The starting design is an antibody Fv for which no reliable binding pose is predicted on its target, a helix-turn-helix transcriptional regulator from Chitinophagaceae.

Target sequence: MVKSNSQRYYRDEQLLAFIGAKMKEIRLSKDISIGVLAKECKVDDSQISRMEHGKVNFSMSMLYRIAEVLKVAPRDLLPPL

Starting Fv: VH: QVQLVQSGAEVKKPGSSVKVSCKASGGTSSKYPTSWVRQAPGQGLEWMGWIDPEDGYTNYAQKFQGRVIITADESSNTAYMELNSLKSEDTAVYYCAKALYYYDDSSGSYFATGLHIWGQGTMVTVSS VL: DIVLTQTPLSLPVSLGDQASISCRSSQSLLNPLLMIEFHWYLQKPGQSPKLLIYKVSNRFSGVPDRFSGSGSGTDFTLKISRVEAEDLGVYFCSQDSLFPPATFGAGTKLELK

Folding the sequences together gives this model.
Amino acid sequence: MVKSNSQRYYRDEQLLAFIGAKMKEIRLSKDISIGVLAKECKVDDSQISRMEHGKVNFSMSMLYRIAEVLKVAPRDLLPPL
Amino acid sequence: QVQLVQSGAEVKKPGSSVKVSCKASGGTSSKYPTSWVRQAPGQGLEWMGWIDPEDGYTNYAQKFQGRVIITADESSNTAYMELNSLKSEDTAVYYCAKALYYYDDSSGSYFATGLHIWGQGTMVTVSS
Amino acid sequence: DIVLTQTPLSLPVSLGDQASISCRSSQSLLNPLLMIEFHWYLQKPGQSPKLLIYKVSNRFSGVPDRFSGSGSGTDFTLKISRVEAEDLGVYFCSQDSLFPPATFGAGTKLELK
């Protein structure tokens, strides 16, 4: 790695925590397990867990895939603005 | 309908530890985070911490950091709060509580509530 | 930690009175995402707290419309338009906008004169 991507990418810890909490809230309201979401997103269970606790600065593509699996609009994972 | 049933009252000596259990029944809410809140006699409510039972992730109030251990056993739908190095000031009713989460696909509305499911409380008395 | 200061600590009323309880936060509860996680609970003697109002102004399921919540920033109010006997008890405000920890006010006892 010529440059650290983590040093160049903007990271908003409160936003990631919000999105992660929203993921868990929607997932649980629909009775979807971590394992099901992980399988459909092609990540392991621990990655879903990290996402839900705001530990992952994941891509917009992943956000849209999560919304698709949870059968919500991507904006439903975002704070109101 | 989800219910939270806590273990019975305990009398403890200073310097000892207590472990209170909180069993969820009546649905899938055992996966929802569990908060622990205490209330000293005649006093207000004090949040101690919470746990995500799916992965064991915890947050503790700084006041209790190092003295409180919150755990969960998802297979038995039970959360536990252990408070160590007890003092007389720890005499209180200890509650477990959960928020429930709703999402209404038809309206696009999201409902995140405060703590609306509470256990019955567990009295812990610390006396010499 | 956020301090929530409730006033009054005791509120004597007659049935049918309007009641108003204030809660002031030591700092703004408007988090950086422009959201306020502020709630009201009622605790009757020998019972666990019960959620009344969540997110400032939303009545929880089954809560009568005589209860209303309002406020923003640091100042929040719970109003009861016509107090009934079942409304007596201790009211707590709470926040989890600036979390952890969640914090609670000291309580306001609504009691008969």

All structures and effects are computed, not measured, and come from comparing predicted interfaces. Numbering runs sequentially along each chain rather than by an antibody scheme.

The first candidate has arginine in place of heavy-chain Lys31 and leucine in place of light-chain Met35, whose original contacts cannot be assigned. With these mutations in the binder, predicted affinity rises, and both are kept. Heavy-chain Arg31 forms a salt bridge and a hydrogen bond with target Asp31 and lies against target Leu28, Ile32 and Ser33. Light-chain Leu35 meets target Phe18. A charged anchor and a hydrophobic one may together settle the pose.

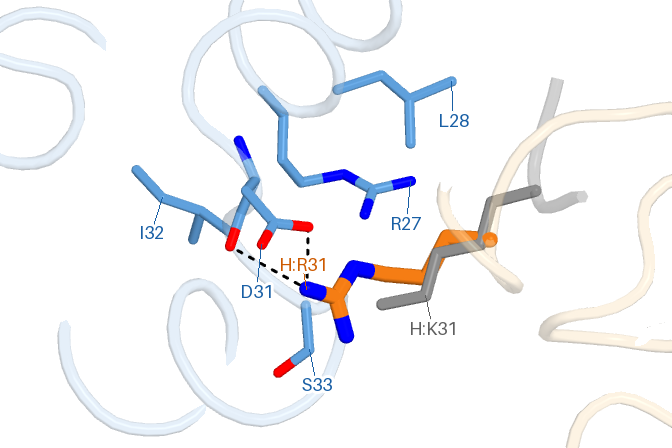
Arginine (orange) in place of heavy-chain Lys31 (gray), with target Arg27, Leu28, Asp31, Ile32 and Ser33 (blue). In every panel, a dashed line is a polar contact in that particular model; only those that persist from model to model count as bonds in the text.

The next candidate has aspartate in place of both heavy-chain His116 and light-chain Asn31, neither of which contacts the target consistently. It is predicted to lose much of the affinity of the best design so far and is discarded. No reliable pose remains, a loss the contacts do not explain.

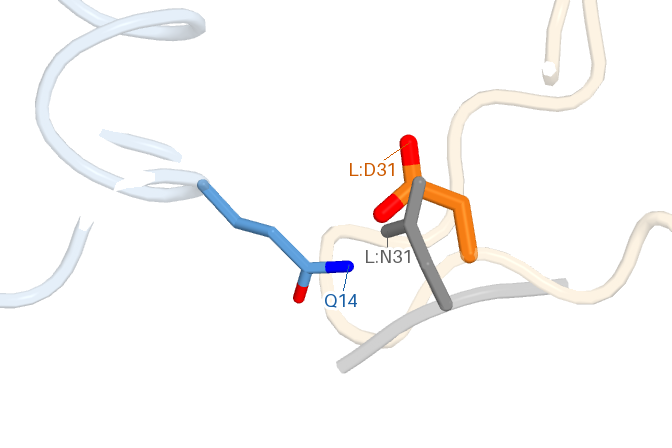
Aspartate in place of light-chain Asn31, with target Gln14.

Serine then goes in place of heavy-chain Thr28, which has no lasting contact, and heavy-chain Ala112, which rests on target Glu25. Modelled binding moves neither up nor down appreciably, and neither mutation is kept. Heavy-chain Ser28 grazes target Asp31, while heavy-chain Ser112 hydrogen-bonds to target Glu25, perhaps only repaying the cost of displacing water.

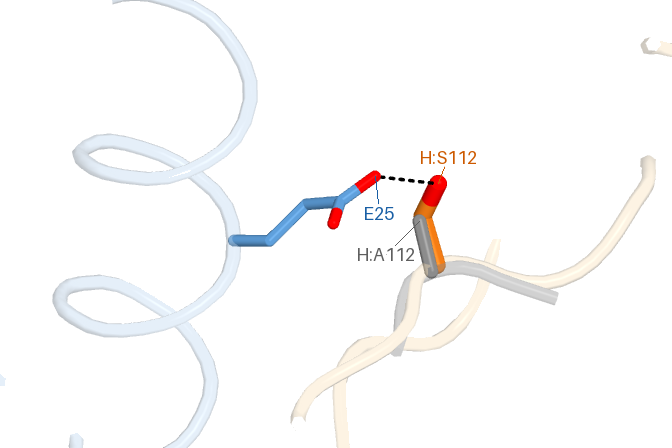
Serine in place of heavy-chain Ala112, with target Glu25.

Another candidate has glycine in place of heavy-chain Tyr102, which brushes target Ser29, and alanine in place of light-chain Phe60, which lacks a regular partner. The pair is expected to strengthen the complex and is carried forward. The glycine backbone hydrogen-bonds to target Ser29, while the alanine makes no stable contact. Removing a little-used ring may let CDR-H3 fit the helix better, though neither mutation is tested alone.

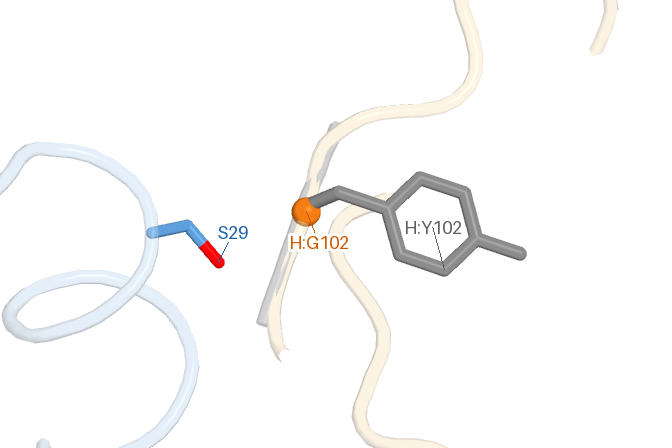
Glycine in place of heavy-chain Tyr102, with target Ser29.

Serine in place of heavy-chain Ala112, still against target Glu25, returns with glycine in place of the noncontacting light-chain Pro100. With these in the binder, predicted affinity rises, and both stay. The serine hydrogen-bonds to target Glu25 through backbone and side chain, and light-chain Leu98 reaches target Ala21, although some contacts elsewhere lapse. Since this serine brought no gain in its earlier pairing, a more flexible CDR-L3 or the altered CDR-H3 may matter.

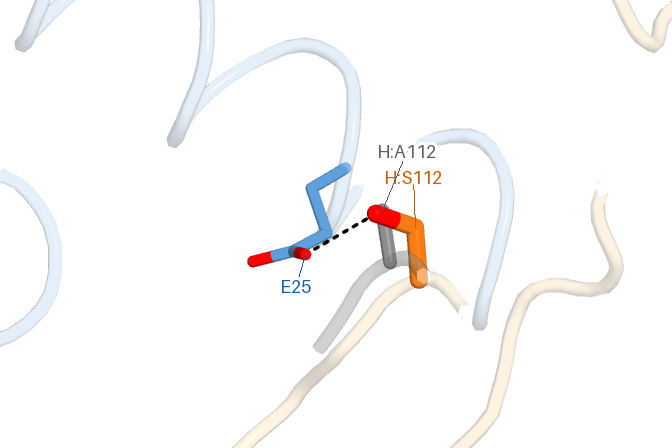
Serine in place of heavy-chain Ala112, with target Glu25.

Next come asparagine in place of heavy-chain Asp52, which forms a salt bridge with target Lys24, and tryptophan in place of heavy-chain Tyr110, which covers target Ile26, Ser29 and Val72 and hydrogen-bonds to target Lys30. This candidate is predicted to lose affinity heavily and is dropped. The asparagine only skims target Lys24 and His53; the tryptophan keeps the packing but not the hydrogen bond. Extra bulk probably cannot replace the lost bonds to the lysines.

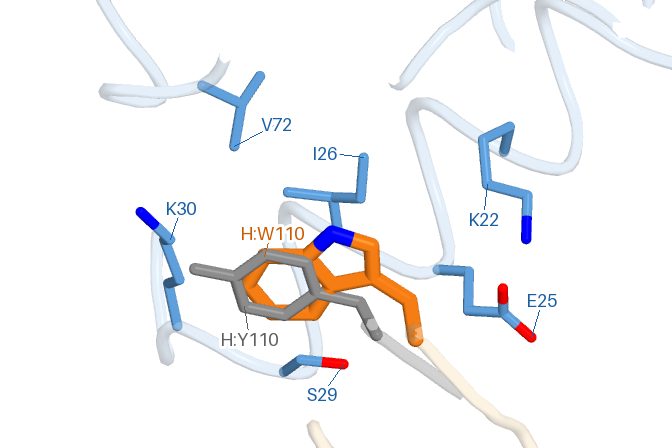
Tryptophan in place of heavy-chain Tyr110, with target Glu25, Ile26, Ser29, Lys30 and Val72.

Isoleucine in place of heavy-chain Arg31, the partner of target Asp31, is paired with lysine in place of heavy-chain Tyr101, which lies across target Glu25, Leu28 and Ser29. Modelled binding moves sharply downward, and the best design so far stands. The isoleucine touches only target Leu28 and the lysine only target Ser29. Losing the salt bridge and the aromatic packing is the likely cost.

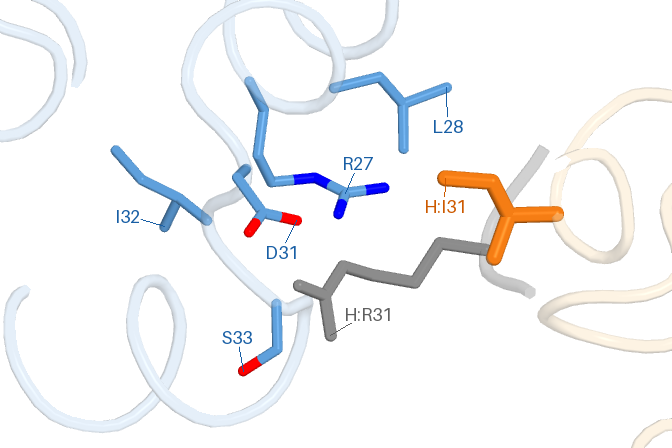
Isoleucine in place of heavy-chain Arg31, with target Leu28, Asp31, Ile32 and Ser33.

The following candidate has histidine in place of heavy-chain Arg31, bound to target Asp31, and proline in place of heavy-chain Gly102, whose backbone bonds to target Ser29. These mutations are expected to weaken the complex greatly and are not retained. The pose shifts, the histidine meets only target Leu28, and the proline holds no contact. Histidine is probably too short and too weakly charged for the salt bridge, and proline may constrain the loop.

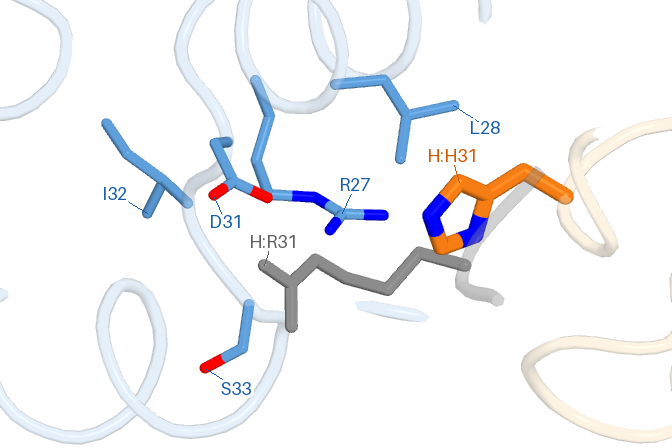
Histidine in place of heavy-chain Arg31, with target Leu28, Asp31, Ile32 and Ser33.

Serine goes in place of heavy-chain Tyr110, which touches target Ile26, Ser29, Lys30 and Val72, and aspartate in place of the noncontacting heavy-chain His116. Once both are in the binder, predicted affinity rises, making this the best design so far. The serine hydrogen-bonds to target Lys22 and Glu25, and heavy-chain Tyr103 takes over target Val72. These gains may outweigh the lost bonds from heavy-chain Gly102 to target Ser29 and from light-chain Lys55 to target Glu25. The aspartate finds no partner; its acceptance here suggests that light-chain Asp31 caused the earlier loss of pose.

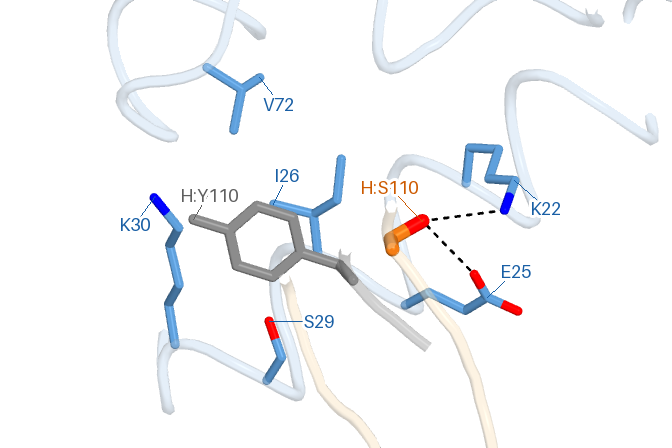
Serine in place of heavy-chain Tyr110, with target Lys22, Glu25, Ile26, Lys30 and Val72.

Valine in place of heavy-chain Glu54 comes with isoleucine in place of light-chain Phe99. The glutamate forms a salt bridge with target Arg27 and bonds to the backbone of target Ile34; the phenylalanine rests on target Gln14 and Ala17. The candidate is predicted to lose much affinity and is set aside. It has no dependable pose, plausibly because valine cannot make the polar bonds and isoleucine offers less surface.

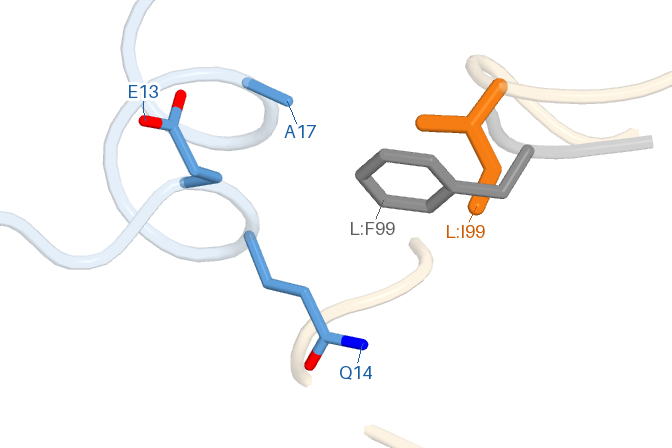
Isoleucine in place of light-chain Phe99, overlaid on the earlier pose, with target Glu13, Gln14 and Ala17.

Tyrosine is tried in place of both heavy-chain Glu54, which holds target Arg27 and Ile34, and heavy-chain Gly108, which grazes target Asp76. Modelled binding moves far downward, and neither is kept. The pose is again uncertain. The missing carboxylate is a possible shared cause, though a ring replacing glycine could also crowd CDR-H3.

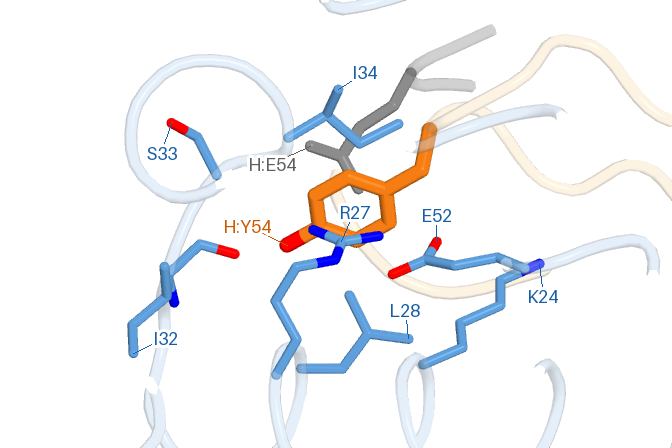
Tyrosine in place of heavy-chain Glu54, overlaid on the earlier pose, with target Lys24, Arg27, Ile34 and Glu52.

Tyrosine in place of heavy-chain Arg31 and arginine in place of heavy-chain Asp52 change the partners of target Asp31 and Lys24, respectively. The pair is expected to weaken the complex severely and is discarded. No clear pose emerges, probably because both salt bridges disappear and a positive charge would face the lysine.

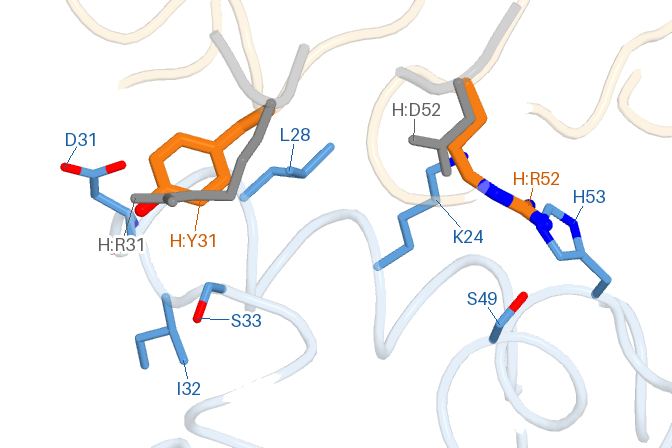
Tyrosine in place of heavy-chain Arg31 and arginine in place of heavy-chain Asp52, overlaid on the earlier pose, with target Lys24, Asp31 and His53.

Aspartate in place of heavy-chain Tyr101, which spans target Glu25, Leu28 and Ser29, accompanies alanine in place of light-chain Pro32, which meets target Pro80. With these in the binder, predicted affinity falls steeply, and both are dropped. The aspartate has no lasting contact, the alanine only brushes target Pro79 and Pro80, and the shifted pose loses hydrogen bonds to target Asp31. The original rings may help hold the Fv in register.

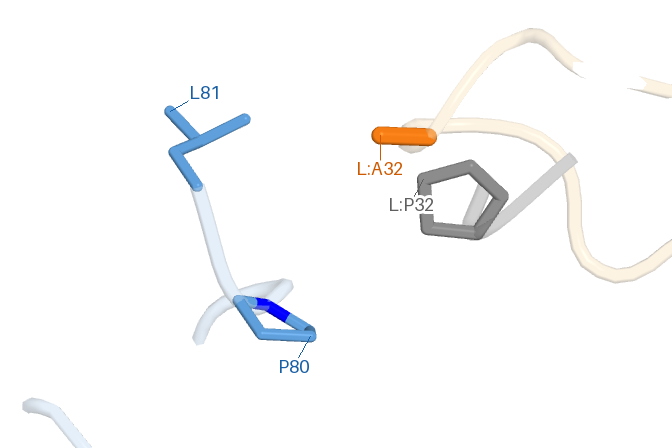
Alanine in place of light-chain Pro32, with target Pro80 and Leu81.

Lysine goes in place of heavy-chain Tyr32, which lies against target Leu28 and bonds to its backbone, and glycine in place of light-chain Leu33, which touches target Gln14 and Pro79. This candidate is predicted to lose a great deal of affinity and is not kept. The lysine merely grazes target Leu28, and the glycine target Gln14 and Phe18, suggesting that packing loosens on both chains.

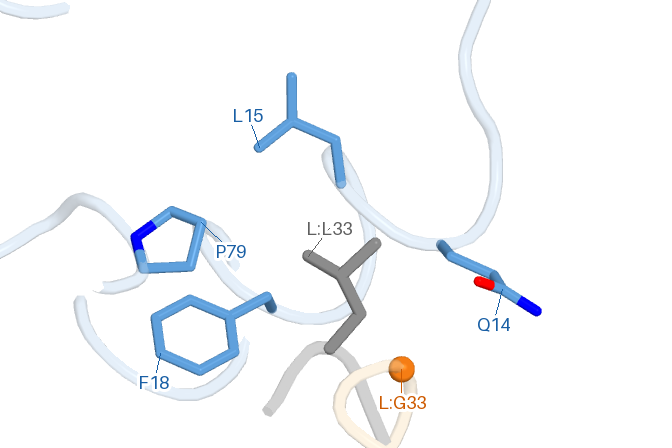
Glycine in place of light-chain Leu33, with target Gln14, Leu15, Phe18 and Pro79.

Glutamate in place of heavy-chain Tyr101, on target Glu25, Leu28 and Ser29, is combined with proline in place of light-chain Leu35, on target Phe18 and Lys22. Modelled binding moves far below the best design so far, which stands. The pose shifts, the glutamate sits near target Glu25, and the proline loses contact. Charge repulsion and lost hydrophobic packing may both contribute.

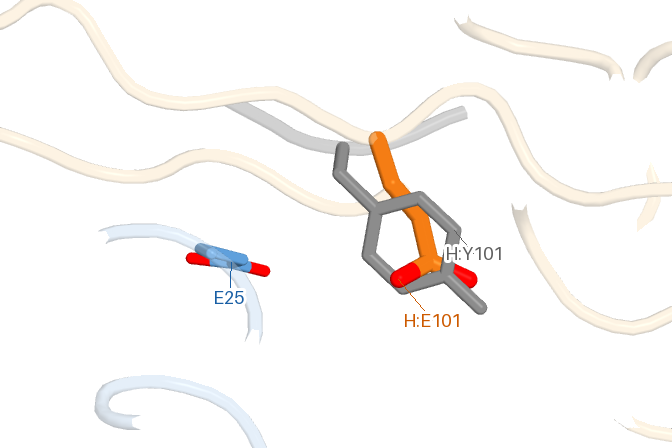
Glutamate in place of heavy-chain Tyr101, with target Glu25 and the previous binder overlaid on the new pose.

The best design overall is the ninth candidate, with a confidently modelled interface and far stronger predicted binding than the start. It carries heavy-chain Arg31, Gly102, Ser110, Ser112 and Asp116, and light-chain Leu35, Ala60 and Gly100.

Final Fv: VH: QVQLVQSGAEVKKPGSSVKVSCKASGGTSSRYPTSWVRQAPGQGLEWMGWIDPEDGYTNYAQKFQGRVIITADESSNTAYMELNSLKSEDTAVYYCAKALYGYDDSSGSSFSTGLDIWGQGTMVTVSS VL: DIVLTQTPLSLPVSLGDQASISCRSSQSLLNPLLLIEFHWYLQKPGQSPKLLIYKVSNRASGVPDRFSGSGSGTDFTLKISRVEAEDLGVYFCSQDSLFGPATFGAGTKLELK

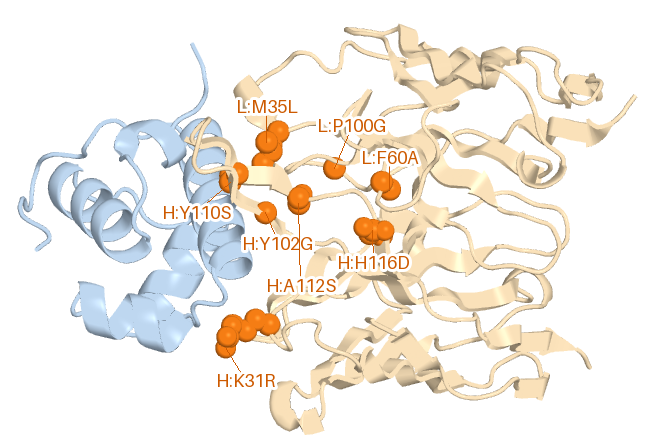
The final complex, with the target pale blue, the binder pale orange and side chains that differ from the start as orange spheres.

Against this target, the predictions favor matched charges: heavy-chain Arg31, Asp52 and Glu54 opposite target Asp31, Lys24 and Arg27, respectively. They favor aromatic rings at heavy-chain 32 and 101 around target Leu28, and small residues at heavy-chain 102 and 110, with a hydroxyl at the latter for target Lys22 and Glu25. On the light chain, they favor nonpolar Pro32, Leu33, Leu35, Leu98 and Phe99 against the patch formed by target Gln14, Ala17, Phe18, Ala21, Pro79 and Pro80. Because mutations come in pairs, each preference is an inference. The predictions disfavor removing the heavy-chain salt bridges, putting charge at heavy-chain 32 or 101, and trimming the light-chain residues that cover the target.